Editing a nanobody against a DUF6514 family protein

The target is a DUF6514 family protein from Fournierella sp., possibly a single domain of it: MKQGKIALPGQMWQYEAVEERVTRPDLGEYATWGLRVRTAEGNVILHDVSVERHFVEQLAGLLNDQQLEPVHLEEMVNEFMSYPEELEKALAKAQAEKI

The starting nanobody, numbered sequentially along its chain, is: QVQLQESGGGLVQPGGSLRLSCAASGDISRLFDMGWYRQSPGKQRELVATIFSGGSTKHVYSVKGRFTISRENAKNAWYLQMNSLKPEDTGVYYCHALDRSLRRSWGQGTQVTVSS

A model of the two together, with the target as the first chain:
Amino acid sequence: MKQGKIALPGQMWQYEAVEERVTRPDLGEYATWGLRVRTAEGNVILHDVSVERHFVEQLAGLLNDQQLEPVHLEEMVNEFMSYPEELEKALAKAQAEKI
Amino acid sequence: QVQLQESGGGLVQPGGSLRLSCAASGDISRLFDMGWYRQSPGKQRELVATIFSGGSTKHVYSVKGRFTISRENAKNAWYLQMNSLKPEDTGVYYCHALDRSLRRSWGQGTQVTVSS
């Protein structure tokens, strides 16, 4: 473990909530919020995560704090959308253990 | 806190197989993601495969079709079946767990060496 460790700029994933405009035939145009992650290979966007800006901003904050790899992103988002109370628990734990 | 312990590494010839095991203990009730990373000399640690609490899996492209991650809920264990091993699979393999607060736990690592 110790011998192969080097500085890892690519492990500094940067997540942010991004506003998106969507148009639905039955609902017209409205704002929604996606997640963008900046990686060494470019930006990846998970679109239309929630219409609730605060939820997506809290999620982005948690992902930044924990440096979650983008490969986990879709499954993790699905989990928190299905169990929103888990996001609140995760945020509380992250605040209590700020490093 | 979650404690992880790997087993099953070793030396194997190209084309051979190994099965890695990871046993989890401690505060394991909230694990979300269980998986394997590897680190080759001079390279960064990279994801190999992961299995989520809902049962879906992901494998990196270089091992897809050759490695299979699986999970045994009754034993709080997960496994990496590695078939058709190549010299480039050589490295230290780490068991990894992510809980629902996105906190990580790592095993100590087990050496896998693929050489004639």

All structures and binding effects here are computed rather than measured, and they may be mistaken.

1. We begin with glycine in place of Ser56, in the binder's CDR2 loop, and isoleucine in place of Arg100, in CDR3. The starting design has no reliable pose, so neither old residue has a known partner. Predicted binding is weaker. The variant cannot be placed reliably either, leaving no contacts to explain the result, and the start remains the incumbent.

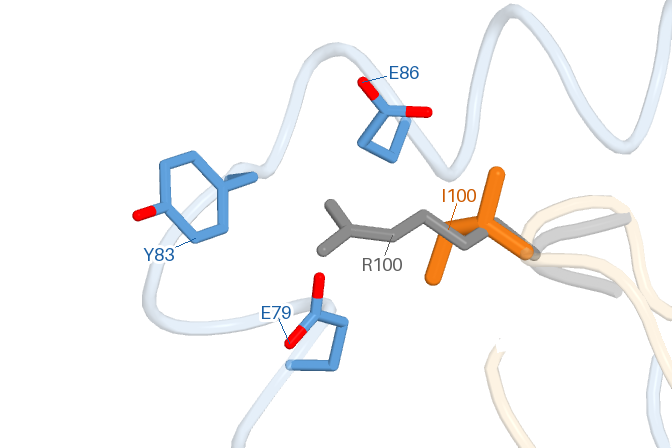
Isoleucine in place of Arg100, with target Glu79, Tyr83 and Glu86; old side chains are gray, new ones orange and target residues blue. Each close-up shows one of several predicted models, with close polar atoms joined by dashes; the description keeps to bonds found in a majority of the models.

2. Again from the unplaced starting design, we have glutamine in place of Ser101 and glutamate in place of Arg103, both in CDR3. The predicted effect is positive, and this variant becomes the incumbent. A pose emerges: Gln101 hydrogen-bonds to target Glu86 and rests against Lys89 and Ala90, while Glu103 lies against target Lys93, though close to the like-charged Glu97. The pair plausibly suits this charged helical surface, but we cannot divide the credit.

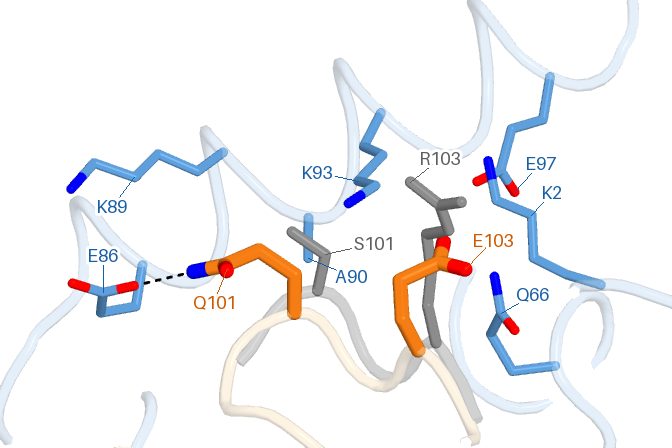
Glutamine in place of Ser101 and glutamate in place of Arg103, with target Glu86, Lys89, Ala90, Lys93 and Glu97.

3. Now consider tryptophan in place of Leu102, a CDR3 residue that nestles against target Leu62, Gln66, Met76 and Phe80. Predicted binding weakens, and the incumbent stays. The variant has no dependable pose. Tryptophan is hydrophobic too, but its rigid double ring may be too bulky for this largely nonpolar patch.

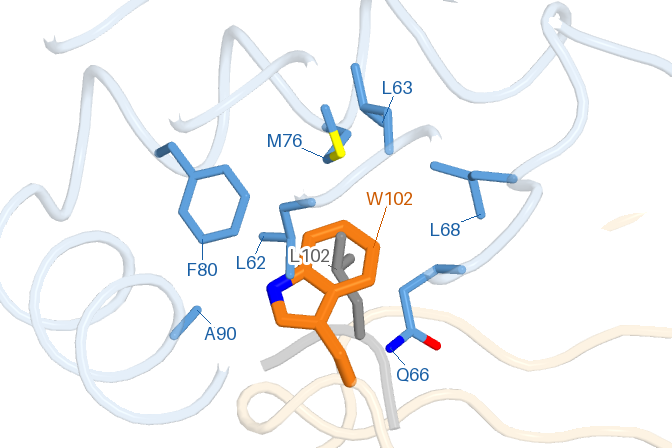
Tryptophan in place of Leu102, with target Leu62, Gln66, Met76 and Phe80.

4. This variant carries proline in place of Leu102, on that same patch, and glutamine in place of Ser56, which hydrogen-bonds to target Glu75. The predicted effect is strongly negative, and both edits are dropped. Again the pose is uncertain. Proline lacks leucine's reach and constrains the backbone, making it a reasonable suspect, though this variant cannot separate the edits.

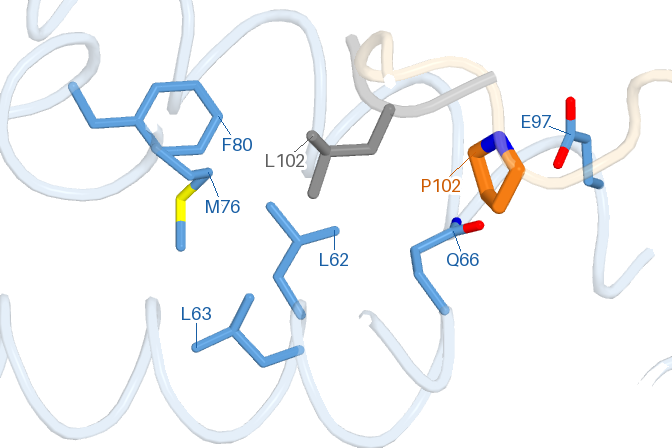
Proline in place of Leu102, overlaid on the earlier pose, with target Leu62, Gln66, Met76 and Phe80.

5. Next comes tyrosine in place of Phe52, whose ring, in CDR2, lies against target His72 and Glu75. Predicted binding is much stronger, and we have a new incumbent. The ring keeps its contacts, and Tyr52 now hydrogen-bonds to His72. Binder Ser53 gains a hydrogen bond to target Glu79, while binder Asp33 loses its bond to His72 and binder Gln44 leaves target Pro9. The likely advantage is a hydroxyl added at a polar site without sacrificing packing.

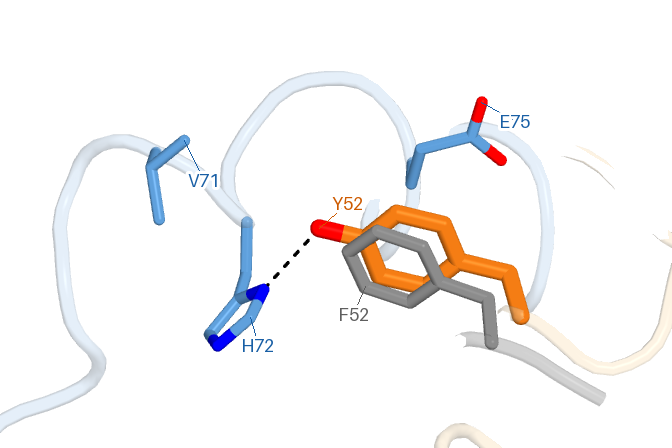
Tyrosine in place of Phe52, with target Val71, His72 and Glu75.

6. Here we have tyrosine in place of Phe32 and lysine in place of Glu103. Phe32, in CDR1, touches target His72, Glu75, Met76 and Glu79; Glu103 now forms a salt bridge with target Lys93, still near Glu97. Predicted binding is far weaker, so the incumbent holds. Tyr32 keeps only Met76 and Glu79. Lys103 bridges to Glu97 and touches target Gln66, but binder Gln101 loses its hydrogen bond to Glu86, and binder Arg100 loses packing. The new charge pair apparently cannot offset these losses.

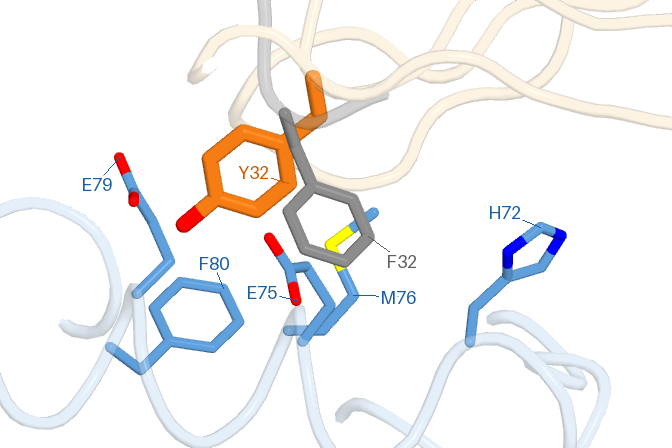
Tyrosine in place of Phe32, with target His72, Glu75, Met76 and Glu79.

7. Take isoleucine in place of Arg100 with tyrosine in place of Gln101. Arg100 lies along target Glu79, Tyr83 and Glu86, forming a salt bridge with Glu79, and Gln101 hydrogen-bonds to Glu86. The predicted effect is negative, and neither edit is kept. Ile100 touches only Glu86, while Tyr101 rests on target Lys89, Ala90 and Lys93 without the hydrogen bond. Binder Arg30 gains a salt bridge to Glu86, but these acidic residues probably prefer their original polar partners.

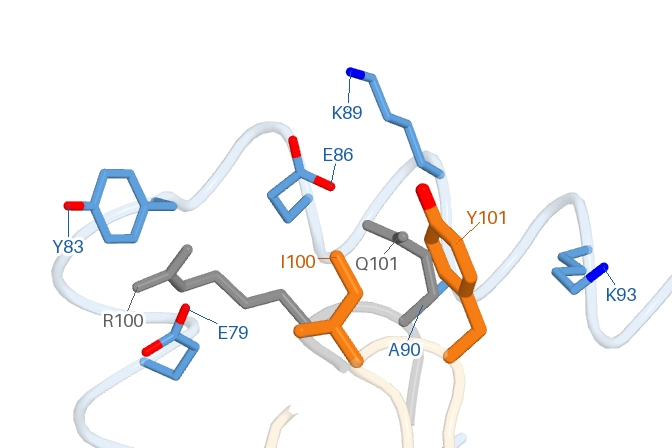
Isoleucine in place of Arg100 and tyrosine in place of Gln101, with target Glu79, Tyr83, Glu86 and Lys89.

8. We turn to lysine in place of Phe32 and aspartate in place of Arg104. Phe32 leans on the target helix around Met76; Arg104, in CDR3, hydrogen-bonds to the backbone of target Gln66 and Gln67 and forms a salt bridge with Glu69. Predicted binding is much weaker, and the incumbent stands. No trustworthy pose remains. Losing the ring could be costly, as could bringing an acid toward backbone carbonyls and a glutamate.

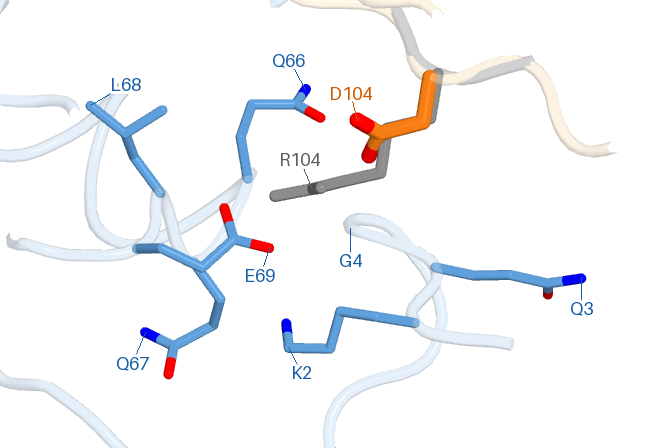
Aspartate in place of Arg104, overlaid on the earlier pose, with target Gln66, Gln67 and Glu69.

9. The edits here are lysine in place of Leu102, which contacts target Leu62, Gln66 and Phe80, and glutamine in place of Glu103, the partner of target Lys93. The pair has a large negative predicted effect and is discarded. The binder can no longer be placed with confidence. A charge on the nonpolar patch is a plausible cause, although the salt bridge is also removed.

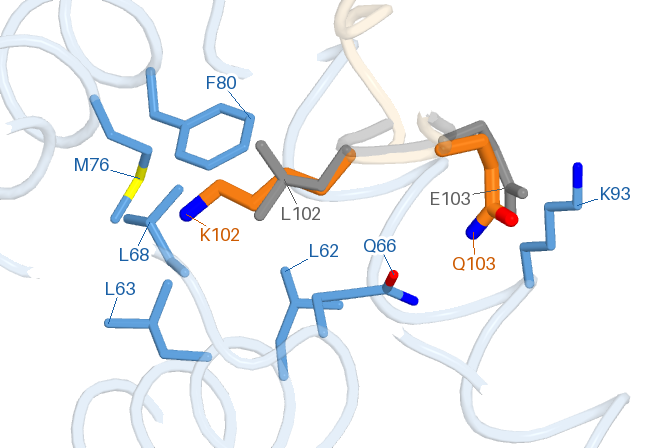
Lysine in place of Leu102 and glutamine in place of Glu103, overlaid on the earlier pose, with target Leu62, Phe80 and Lys93.

10. Now we try phenylalanine in place of Leu31, in CDR1, and valine in place of Leu98, in CDR3. Leu31 has no consistent target contact, and Leu98 only grazes target Leu68. Predicted binding is weaker, leaving the incumbent unchanged. Neither new residue touches the target steadily, so the contacts do little to explain the loss.

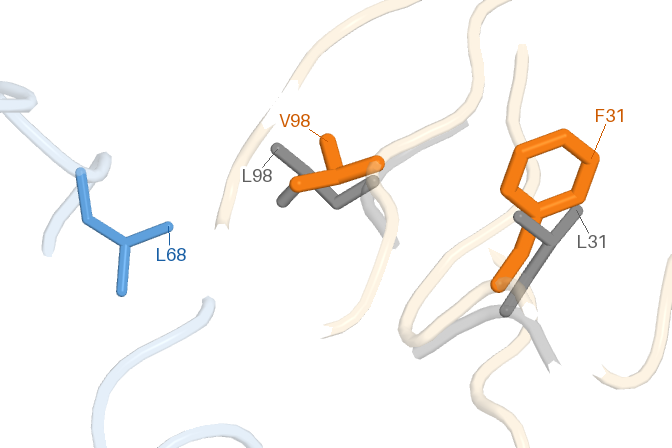
Valine in place of Leu98 and phenylalanine in place of Leu31, with target Leu68.

11. This variant has isoleucine in place of Leu31, which lacks a regular partner, and tyrosine in place of Leu102, on the nonpolar patch. The predicted effect is negative, and we keep the incumbent. Ile31 still finds no steady contact. Tyr102 keeps target Leu62 and Gln66 and reaches Met76 and Ala90, but loses Phe80. Elsewhere, binder Arg30 and Lys58 gain salt bridges, while Lys58 loses its hydrogen bond to the backbone of target Val71. As with tryptophan, a ring may fit less well than leucine.

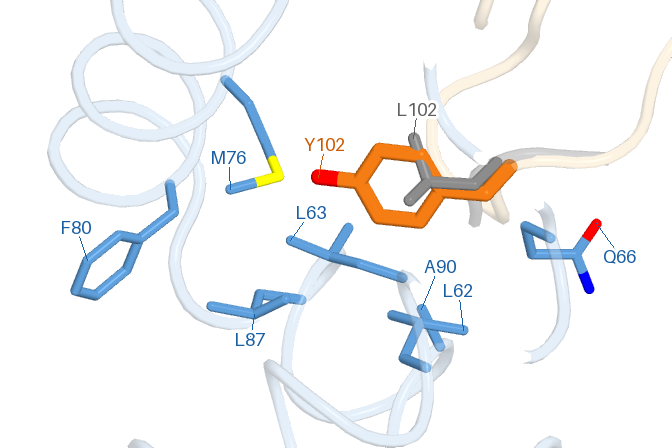
Tyrosine in place of Leu102, with target Leu62, Gln66, Met76, Phe80 and Ala90.

12. Consider histidine in place of Tyr52 and glutamate in place of Arg104, the residues that hold target His72 and the Gln66 to Glu69 stretch, respectively. Predicted binding weakens sharply, and both edits are set aside. His52 touches only target Glu75, and Glu104 only target Lys5. Binder Asp33 regains its bond to His72, but the hydrogen bonds and salt bridge of the old residues are gone, which probably accounts for the decline.

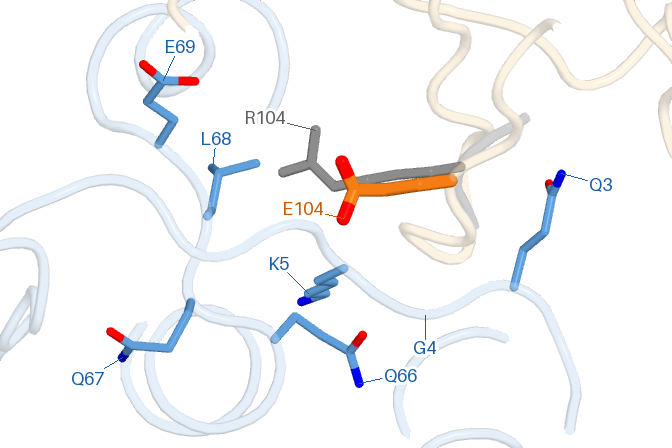
Glutamate in place of Arg104, with target Lys5, Gln66, Gln67 and Glu69.

13. Next is valine in place of Tyr52, whose ring covers target His72 and Glu75 and whose hydroxyl can reach the histidine. The result is weaker predicted binding, and tyrosine stays. Val52 just brushes those residues. Binder Asp33 again bonds to His72, but binder Ser53 and Lys58 lose their hydrogen bonds. Valine seems too short to support this part of the interface.

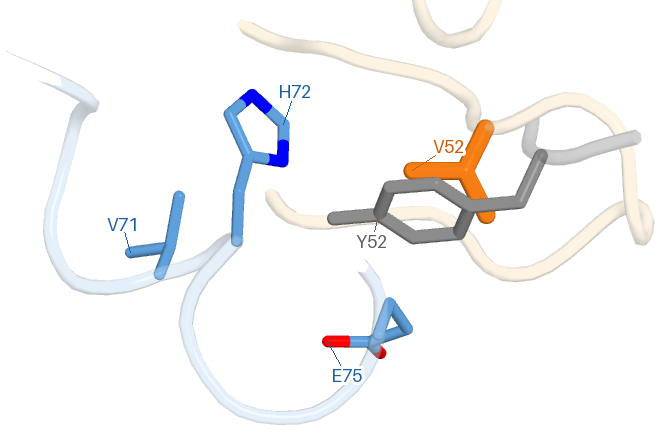
Valine in place of Tyr52, with target Val71, His72 and Glu75.

14. We revisit glutamine in place of Ser56, the hydrogen-bond partner of target Glu75, now as a single edit. Predicted binding is essentially unchanged, and the incumbent remains. Gln56 only skims Glu75, so the serine's bond appears dispensable. That points toward proline as the trouble in variant 4, although the incumbent was different then.

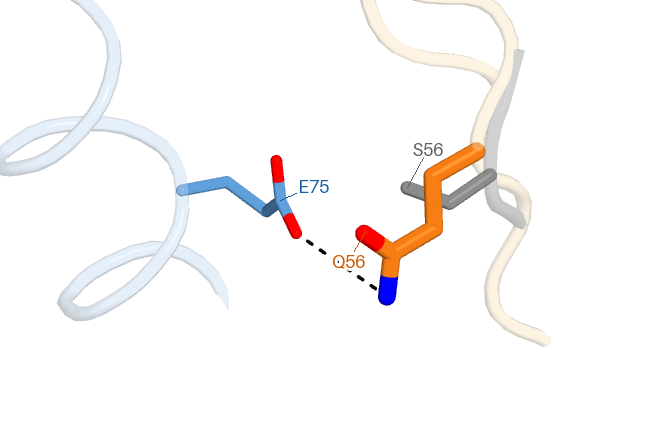
Glutamine in place of Ser56, with target Glu75.

15. Here are asparagine in place of Tyr52, at target His72 and Glu75, and leucine in place of Lys58, the CDR2 residue bonded to the backbone of target Val71. The predicted effect is negative, so neither goes forward. The pose shifts: Asn52 hardly reaches Glu75, Leu58 rests on Val71 without a hydrogen bond, and binder Ser53 and Ser56 lose theirs. The loop seems to have lost its polar grip, through either edit or both.

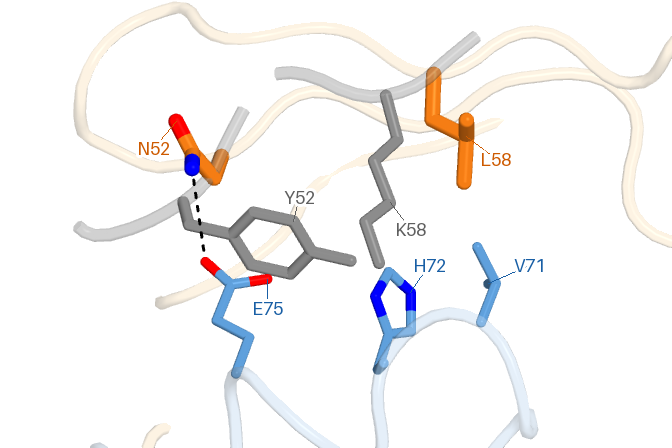
Asparagine in place of Tyr52 and leucine in place of Lys58, with target Val71, His72 and Glu75.

16. Now we have leucine in place of Phe32, against the target helix around Met76, and tyrosine in place of Arg104, at target Gln66, Gln67 and Glu69. Predicted binding is far weaker, and the incumbent is retained. The binder moves on the target. Leu32 keeps only Met76 and Glu79, and Tyr104 hydrogen-bonds to the backbone of Glu69, with no salt bridge. Reduced packing and the missing positive charge could each contribute.

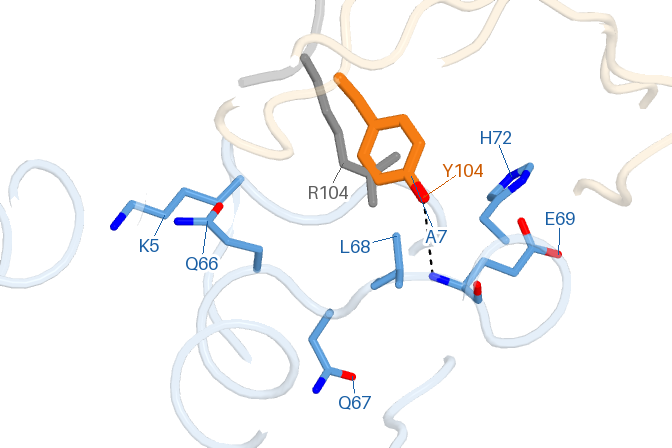
Tyrosine in place of Arg104, with target Gln66, Gln67 and Glu69.

17. This variant puts methionine in place of Tyr52, the ring on target His72 and Glu75. Predicted binding comes out weaker, and tyrosine is kept. Met52 contacts only Glu75; binder Asp33 bonds to His72, and binder Ser53 loses its bond to target Glu79. Taken together, the variants here suggest a need for both tyrosine's ring and its hydroxyl.

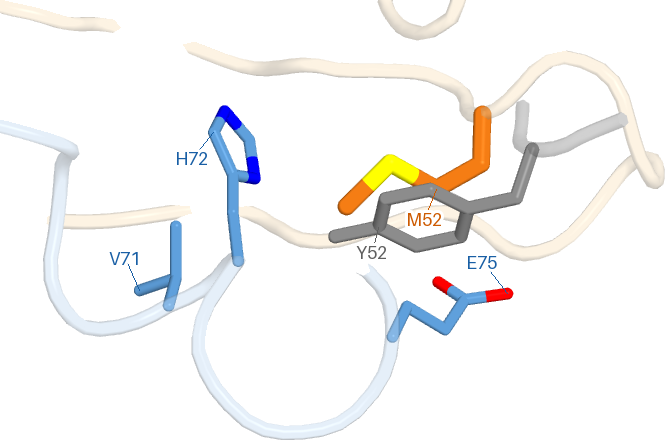
Methionine in place of Tyr52, with target Val71, His72 and Glu75.

18. We come to leucine in place of Asp33, a CDR1 residue in only faint contact with target His72, together with glutamine in place of Ser56, the partner of target Glu75. Predicted binding is stronger, and this variant becomes the incumbent. Leu33 sits against His72, while Gln56 again only skims Glu75. Binder Gln101 adds a hydrogen bond to the backbone of target Glu86, and binder Tyr37 loses packing on target Glu69. Since Gln56 alone made little difference, leucine probably earns the credit, replacing an underused charge with nonpolar contact.

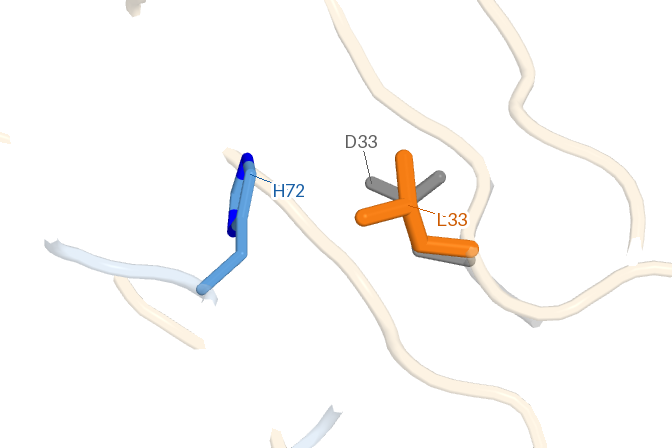
Leucine in place of Asp33, with target His72.

That variant is the best overall, carrying Leu33, Tyr52, Gln56, Gln101 and Glu103. Its predicted binding is much stronger than the start's, although confidence in the modelled interface is only moderate.

Its sequence is: QVQLQESGGGLVQPGGSLRLSCAASGDISRLFLMGWYRQSPGKQRELVATIYSGGQTKHVYSVKGRFTISRENAKNAWYLQMNSLKPEDTGVYYCHALDRQLERSWGQGTQVTVSS

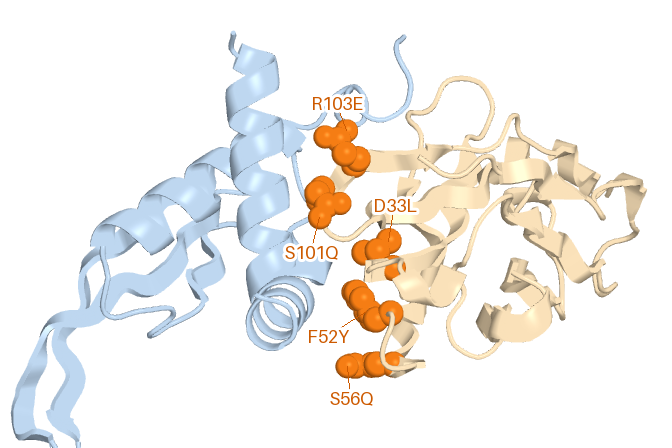
The final complex, with the target pale blue, the binder pale orange and side chains that differ from the start as orange spheres.

So what does this target want? Around its His72, the predictions favor tyrosine at binder position 52, the clearest single gain, with leucine at 33. Smaller or flexible substitutes for that tyrosine are disfavored. On the target's Leu62, Met76 and Phe80 patch, they favor leucine at binder position 102 over large rings and, less certainly, over proline or lysine.

The target's acidic and polar sites appear to want hydrogen-bond donors and positive charge: binder Arg100 and Ser53 at Glu79, Gln101 at Glu86, Lys58 at the Val71 backbone, and Arg104 at Glu69 and the nearby backbone, where acids look especially unsuitable. Binder Phe32 supplies a ring against target Met76. Ser53 was never edited and these others only in pairs, so their individual importance is inferred. Binder framework residues Tyr37 and Trp106 add packing on target Leu8.

Binder position 56 accepts serine or glutamine, and the case for Glu103 is uncertain, since it ends up near target Glu97 without its salt bridge. Above all, the predictions favor adding hydrogen bonds or packing while preserving existing contacts, and they disfavor giving those contacts up for a new salt bridge elsewhere.